# Varying a minibinder against dynein axonemal light chain 1

A tryptophan lay exposed on the β-sheet of dynein axonemal light chain 1, offering its broad ring to a 93-residue minibinder. Every complex described here was modeled, and every binding outcome was computed rather than measured.

Target sequence: YGQIPPIEKMDASLSTLINCEKLSLSTNCIEKIANLNGLKNLKILSLGRNNIKNLNGLEAVGDTLEELWISYNLIEKLKGIHVMKKLRVLYMSNNLVKEWGEFVKLADLPSLVDLVFVGNPLEEKYSAEGTWIDEATKRVPSLKKLDGK

Starting binder: GLSSGSPNMVIVQAKIDGVNQVPVFLLNKKRSEKTLKRRRKEAEKSLKKMIKEFKEYAKKNGLDDPKSPERRRLLYEFAEPWQEEMARKLNEQ

Predicted structure:
Amino acid sequence: YGQIPPIEKMDASLSTLINCEKLSLSTNCIEKIANLNGLKNLKILSLGRNNIKNLNGLEAVGDTLEELWISYNLIEKLKGIHVMKKLRVLYMSNNLVKEWGEFVKLADLPSLVDLVFVGNPLEEKYSAEGTWIDEATKRVPSLKKLDGK
Amino acid sequence: GLSSGSPNMVIVQAKIDGVNQVPVFLLNKKRSEKTLKRRRKEAEKSLKKMIKEFKEYAKKNGLDDPKSPERRRLLYEFAEPWQEEMARKLNEQ
């Protein structure tokens, strides 16, 4: 049974979902990623439409995760993203990334081919200048799709 | 197979295209066991309906390969709005 979790927080019972291959936690008012350490088969994680500010906690599934759906959150910094060596798909539209210094961390992902980034301040600025696609693909040349294209 | 349950969670599961999928809804208040059972059944029924609609649309549009990137993107386009609406519905009561 474990301890009773705080309301609207990821609690330890999530770690018991050992056979879960896709976990969907979208639209749950989550602020902190936690308790994923038992999900040894997890390939797809949906965290869209929450209140997540950073990627701390994702290291627990970094060995297996192939897709991360984390659009509509409050992420400014991509510290820790590099641990997800199998990540092929990253949907992170409508976050708060505004610096090329953060964006270039995606180049450390050896498997990343499909990125959705539209709606971040960085994207909005360079799309207004007509240069977003060129500047983004120059910095992350492994991409085969960017924002659906 | 899922966890023993938490008084603030509704957890459902299904296999879609051979993948074991687990939608989780974190509730904004504690609920009685009777309410949790009713809400779990509601979410399960709604999940089955969404899966049926996804499969019908995929077939109609020639997306028959469960491993194709296009079919995986289509599932995202069905599942995320479904999760959003179900989460709101489960927290309204």

The binder's second strand paired with the target strand containing Lys22 and Ser24, while its second helix crossed the target's Trp69. Each round altered the template, meaning the best design so far. Below, residues belong to the binder unless assigned to the target.

## Round 1: Val19→Ile/Pro23→Phe

The Val19→Ile/Pro23→Phe variant was predicted to perform better than the start and became the template. On the pairing strand, Phe23 settled against target Ser24, which proline had only grazed, while Ile19 eased away from target Glu21. Proline lacks a backbone NH and suits strands poorly, so its removal may have helped, although neither replacement was tested alone.

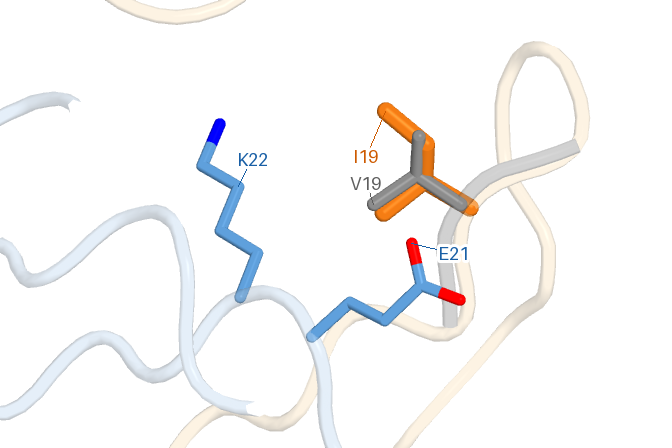
Val19→Ile near target Glu21 and Lys22, with the old side chain gray, the new one orange and target residues blue. Only one of the repeated predictions is pictured each time, with dashes for its possible hydrogen bonds; the text goes by what most predictions agree on, which may be fewer bonds.

## Round 2: Leu2→Phe/Val24→Arg

The binder was altered by Leu2→Phe/Val24→Arg, and its predicted grip loosened greatly. No reliable binding arrangement emerged. Leu2 had made no lasting contact, whereas Val24 had rested against target Leu25, where a long, charged arginine probably fitted badly.

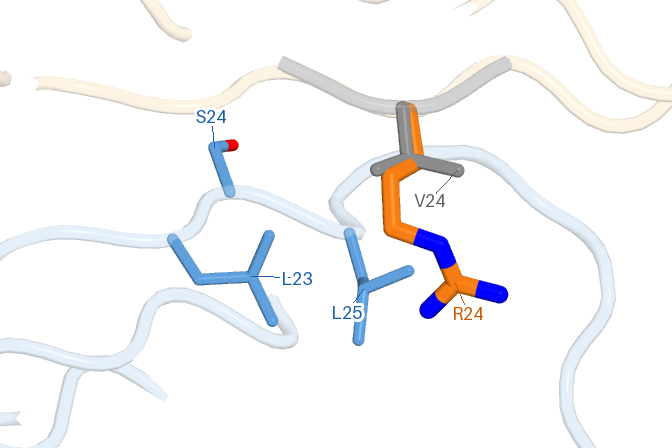
Val24→Arg, laid onto the template's pose, near target Leu23, Ser24 and Leu25.

## Round 3: Leu2→Lys/Val22→Met/Gln83→Met

As a variant of the template, Leu2→Lys/Val22→Met/Gln83→Met was a far weaker predicted binder. Lys2 stayed unengaged, and Met22 reached target Leu17 but left target Leu23. On the second helix, Met83 gave up glutamine's hydrogen bonds to target Ser24. Either loss could have mattered.

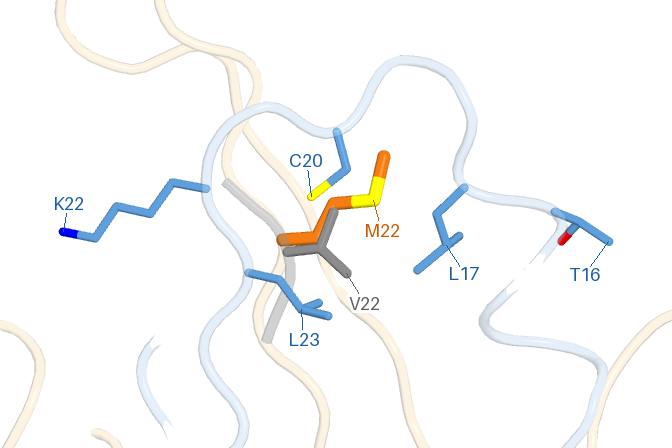
Val22→Met among target Leu17, Cys20 and Leu23.

## Round 4: Leu2→Phe/Phe23→Arg

The Leu2→Phe/Phe23→Arg variant was computed to perform worse than the template. Phe2 found target Leu17, and Arg23 hydrogen-bonded to target Ser24. However, arginine also brought positive charge near target Lys22, which lost its hydrogen bond to Gln21. Repulsion plausibly outweighed the gains.

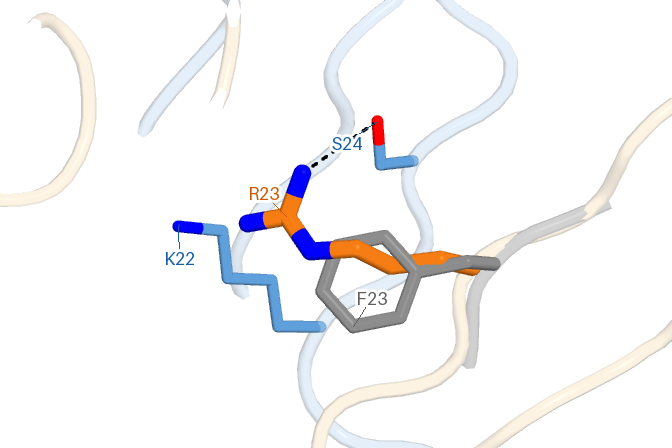
Phe23→Arg beside target Lys22 and Ser24.

## Round 5: Asn20→Lys/Gln21→Glu/Val22→Tyr

With Asn20→Lys/Gln21→Glu/Val22→Tyr, the modeled grip loosened. Glu21 formed a salt bridge with target Lys22, but Lys20 lost backbone pairing with target Glu21, and Tyr22 exchanged target Leu23 for target Leu17. The new charge pair apparently could not offset a poorer strand fit.

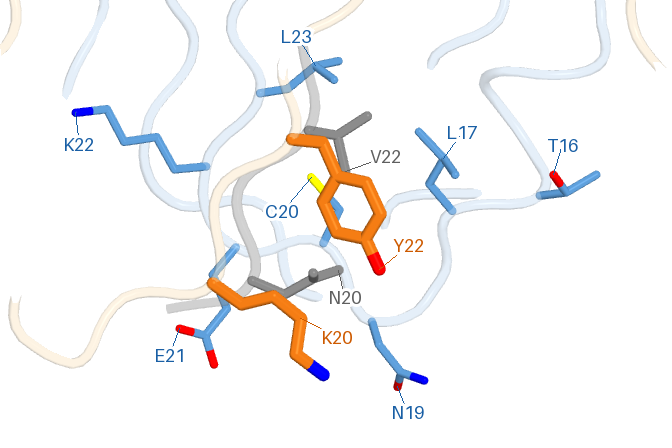
Val22→Tyr and Asn20→Lys near target Leu17, Cys20, Glu21 and Leu23.

## Round 6: Arg72→Lys/Tyr76→Arg/Glu84→Arg

Arg72→Lys/Tyr76→Arg/Glu84→Arg made a much weaker binder in the prediction. Along the second helix, Arg76 still lay against target Trp69, but Lys72 lost the salt bridge to target Glu67. Arg84 turned attraction to target Arg49 into repulsion. The broken charge pairs were the likely cost.

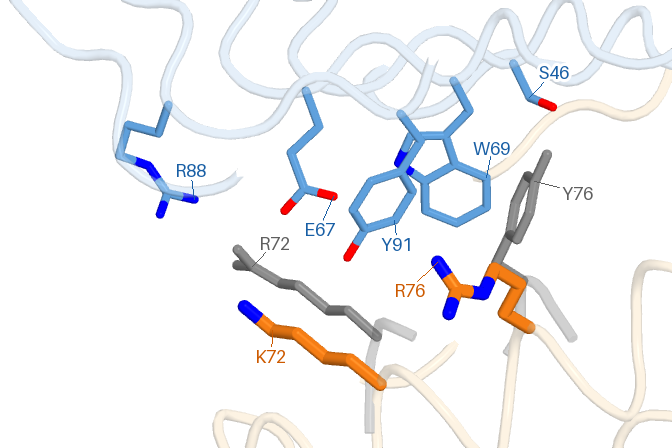
Tyr76→Arg and Arg72→Lys near target Glu67, Trp69, Arg88 and Tyr91.

## Round 7: Gly5→Ser/Phe25→Tyr/Glu80→Gln

The Gly5→Ser/Phe25→Tyr/Glu80→Gln variant was predicted to perform far worse than the template. Ser5 and Tyr25 merely brushed the target, while Gln80 lost glutamate's hydrogen bonds to the target's Ser26 and Ser46. Those hydroxyls may have preferred a charged acceptor to a neutral amide.

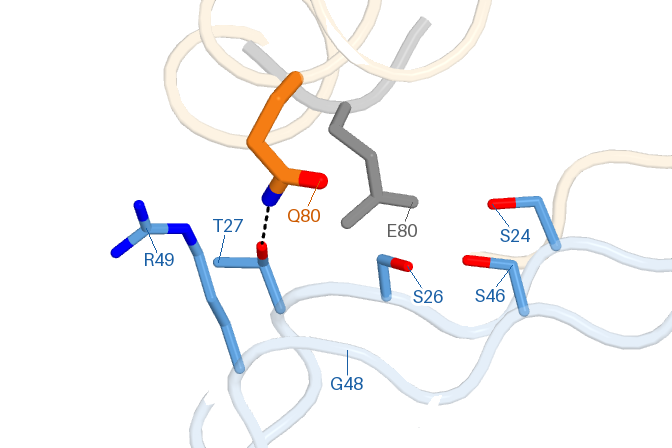
Glu80→Gln near target Ser26, Ser46 and Arg49.

## Round 8: Gln13→Leu/Arg39→Leu

The binder received Gln13→Leu/Arg39→Leu, which tightened its predicted grip, and both replacements were carried forward. On the first strand, Leu13 surrendered a hydrogen bond to target Thr16. Position 39, in the first helix, had no stable target contact before or after. The binder shifted, bringing Met9 and Ile11 against target Met10, but the contacts did not clearly explain the gain.

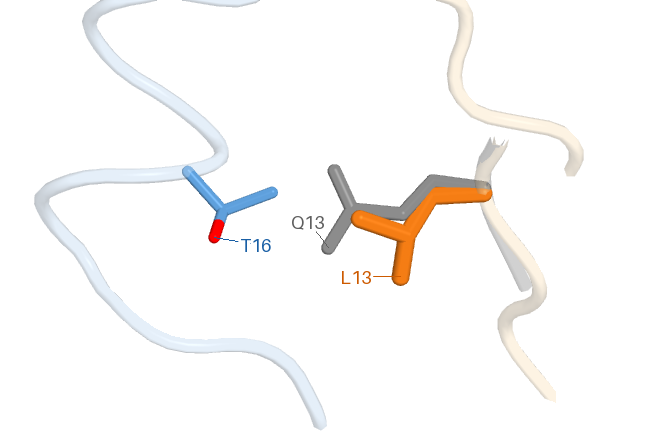
Gln13→Leu beside target Thr16.

## Round 9: Gly1→Asn/Val24→Asn/Gln83→Leu

Gly1→Asn/Val24→Asn/Gln83→Leu was expected to bind far more weakly than the new template. Its placement was uncertain. Gly1 had been unengaged, so the likelier causes were a polar asparagine beside target Leu25 and a leucine unable to reproduce Gln83's hydrogen bonds to the target's Ser24 and Ser26.

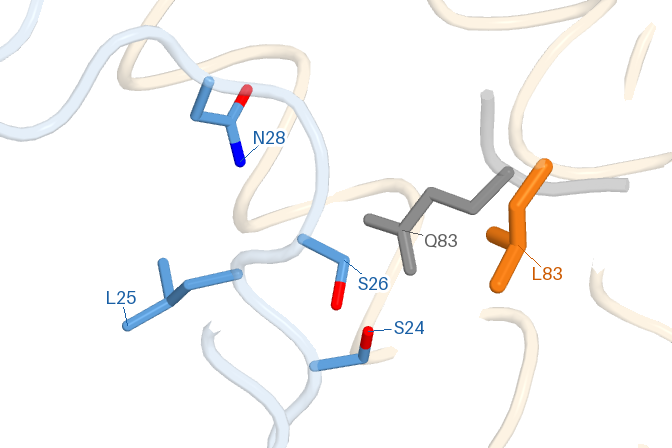
Gln83→Leu, laid onto the template's pose, near target Ser24 and Ser26.

## Round 10: Val22→Thr/Val24→Arg/Gln83→Asp

In the computation, Val22→Thr/Val24→Arg/Gln83→Asp performed far worse than the template. No convincing complex formed. Both valines had covered nonpolar target residues, which polar replacements probably suited poorly. Aspartate also lacked the reach and hydrogen-bond donor of Gln83.

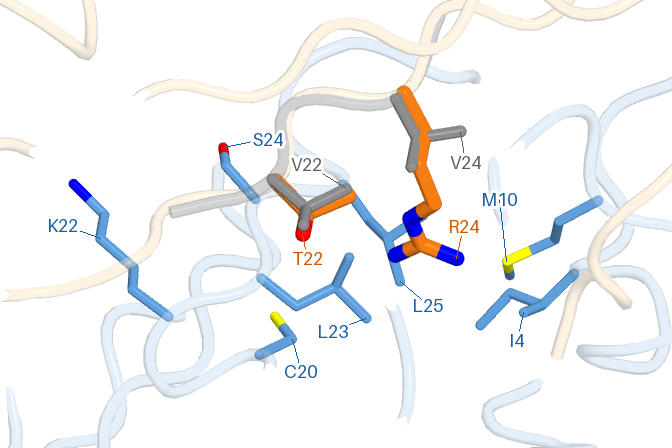
Val22→Thr and Val24→Arg, laid onto the template's pose, near target Cys20, Leu23 and Leu25.

## Round 11: Gly5→Trp/Gly18→His/Ile19→Asn

After Gly5→Trp/Gly18→His/Ile19→Asn, the predicted grip loosened sharply. The variant could not be placed reliably. The original residues had only skimmed the target, so lost contacts explained little. The loop glycines may have allowed bends or close approaches that larger residues could not.

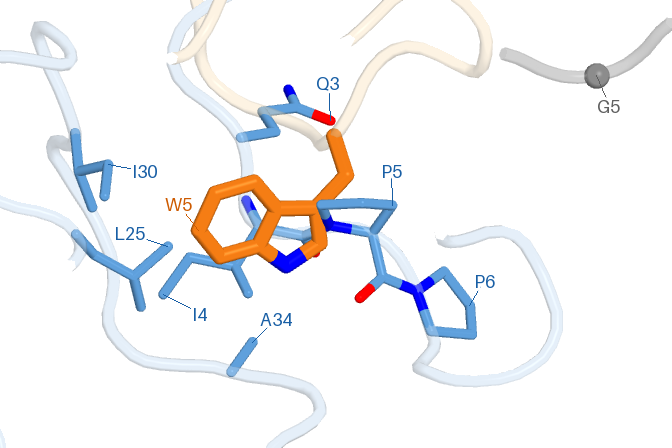
Gly5→Trp, laid onto the template's pose, near target Ile4, Pro5 and Ile30.

## Round 12: Leu13→Lys/Tyr76→Arg

Leu13→Lys/Tyr76→Arg was predicted to bind about as well as the template, which was retained. Lys13 grazed target Leu17, while Arg76 preserved contact with target Trp69 and hydrogen-bonded to target Tyr91. Arginine's flat, charged end can lie against aromatic rings, which may explain why it was tolerated.

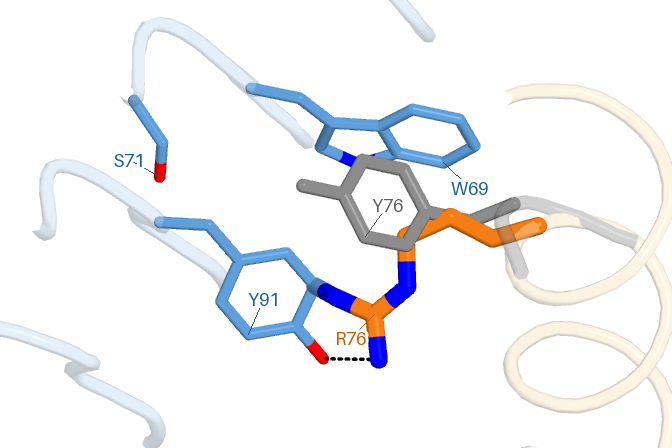
Tyr76→Arg near target Trp69, Ser71 and Tyr91.

## Round 13: Ala79→Leu/Glu80→Asp/Glu84→Asp

The Ala79→Leu/Glu80→Asp/Glu84→Asp variant performed worse than the template in the model. Position 79 remained marginal. Asp80 lost the hydrogen bonds to the target's Ser26 and Ser46 and took over the salt bridge to target Arg49, while Asp84 bonded to target Thr27. Together with round 7, this suggested that position 80 needed both glutamate's length and its charge.

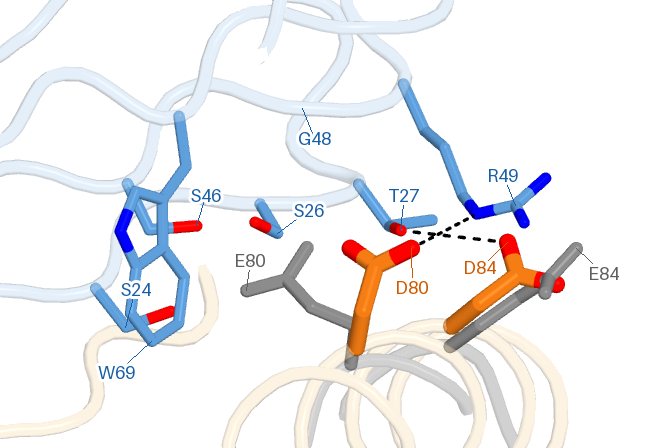
Glu80→Asp and Glu84→Asp near target Ser26, Thr27, Ser46 and Arg49.

## Round 14: Arg40→Tyr/Arg73→Glu/Gln83→Ile

The binder was altered by Arg40→Tyr/Arg73→Glu/Gln83→Ile, and its computed grip became much looser. No dependable complex emerged. Arg73 had made only light contact, so losing Arg40's salt bridge to target Asp11, or Gln83's hydrogen bonds, seemed the more likely cause.

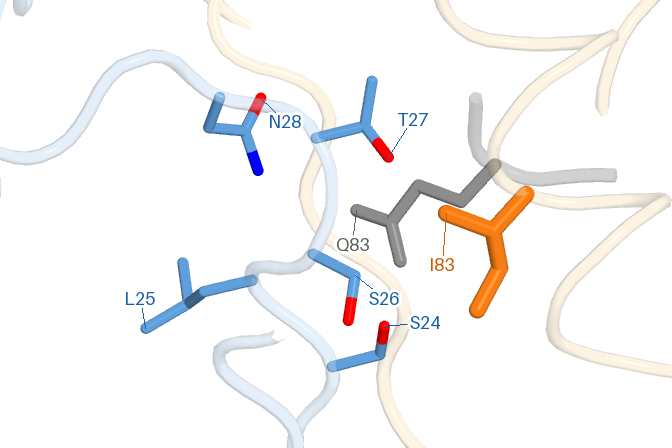
Gln83→Ile near target Ser24, Ser26 and Thr27.

## Round 15: Val22→Thr/Gln83→Leu

Val22→Thr/Gln83→Leu was a far weaker predicted binder than the template. Thr22 maintained backbone pairing but lost contact with target Cys20, and Leu83 hardly reached the target serines that glutamine had bonded. Similar size was apparently not enough when polarity changed.

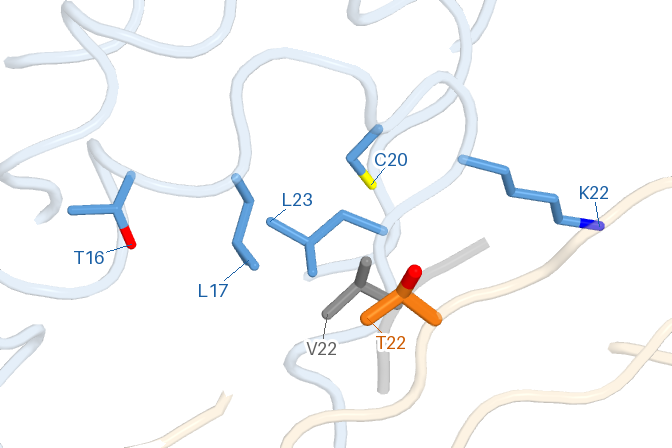
Val22→Thr among target Leu17, Cys20 and Leu23.

## Round 16: Arg72→Gln/Tyr76→Arg/Glu84→Arg

The Arg72→Gln/Tyr76→Arg/Glu84→Arg variant was predicted to perform worse than the template. The salt bridges to the target's Glu67 and Arg49 disappeared again, while Arg76 stayed on target Trp69. Because Arg76 had been tolerated in round 12, the other replacements were the stronger suspects.

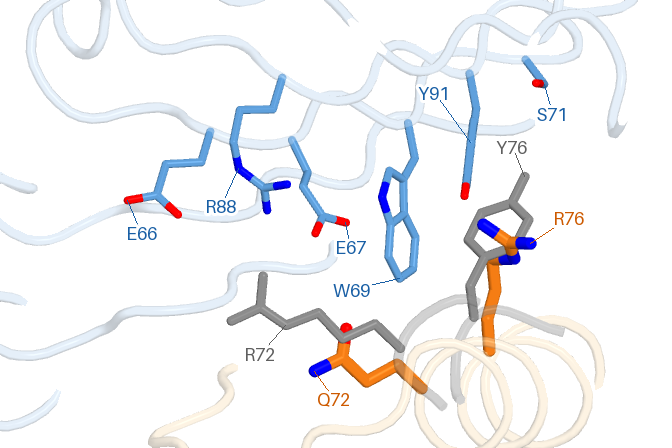
Tyr76→Arg and Arg72→Gln near target Glu67, Trp69 and Tyr91.

## Round 17: Gln21→Ala/Val22→Ile/Glu84→Asp

With Gln21→Ala/Val22→Ile/Glu84→Asp, the modeled grip tightened, and all three replacements were kept. Ala21 gave up a hydrogen bond to target Lys22, and Asp84 traded the salt bridge with target Arg49 for a hydrogen bond to target Thr27. Ile22 reached target Leu17 while holding the target's Cys20 and Leu23, as no other residue tried there had done. That fuller packing plausibly helped, though its effect was not isolated.

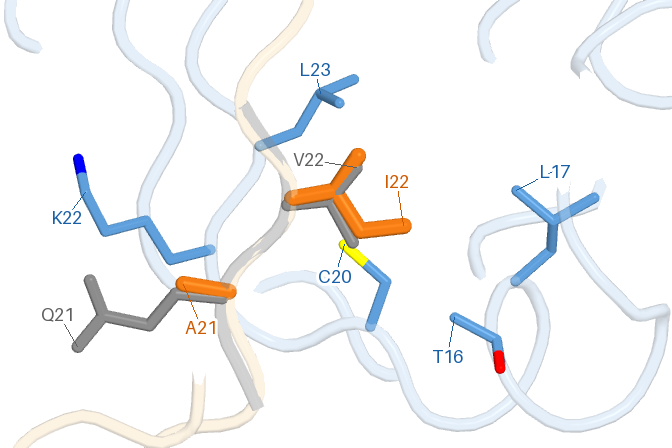
Val22→Ile and Gln21→Ala near target Leu17, Cys20, Lys22 and Leu23.

## The final design

The round 17 variant was the best overall, with far better predicted binding than the start. It carried Gln13→Leu/Val19→Ile/Gln21→Ala/Val22→Ile/Pro23→Phe/Arg39→Leu/Glu84→Asp.

Final binder: GLSSGSPNMVIVLAKIDGINAIFVFLLNKKRSEKTLKRLRKEAEKSLKKMIKEFKEYAKKNGLDDPKSPERRRLLYEFAEPWQDEMARKLNEQ

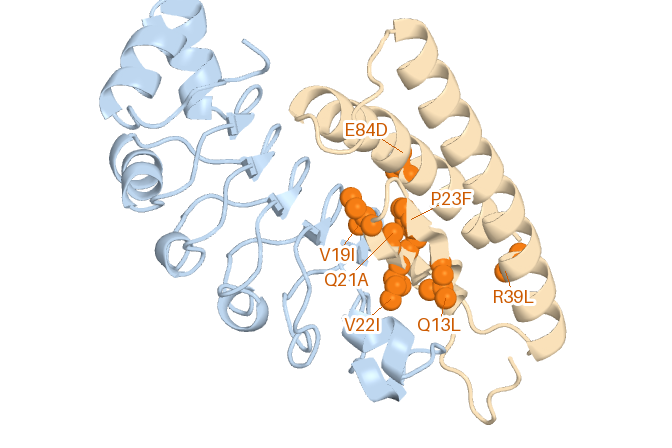
The final complex, with the target pale blue, the binder pale orange and side chains that differ from the start as orange spheres.

## What the target wanted from a binder

Replacements always came in groups, so these preferences remained inferences. Along the pairing strand, the predictions favored intact backbone hydrogen bonds and nonpolar side chains: isoleucine at 22 against the target's Leu17, Cys20 and Leu23, phenylalanine at 23, and valine at 24 against target Leu25.

Along the second helix, they favored Gln83 and Glu80 for hydrogen bonding to the target's serines, Arg72 opposite target Glu67, and an acid at 84 near target Arg49. Either tyrosine or arginine at 76 could cover target Trp69.

The predictions disfavored variants with polar residues at 22 or 24, positive charge beside the target's Lys22 or Arg49, bulky residues in place of the loop glycines at 5 and 18, or any tested replacement of Glu80 or Gln83.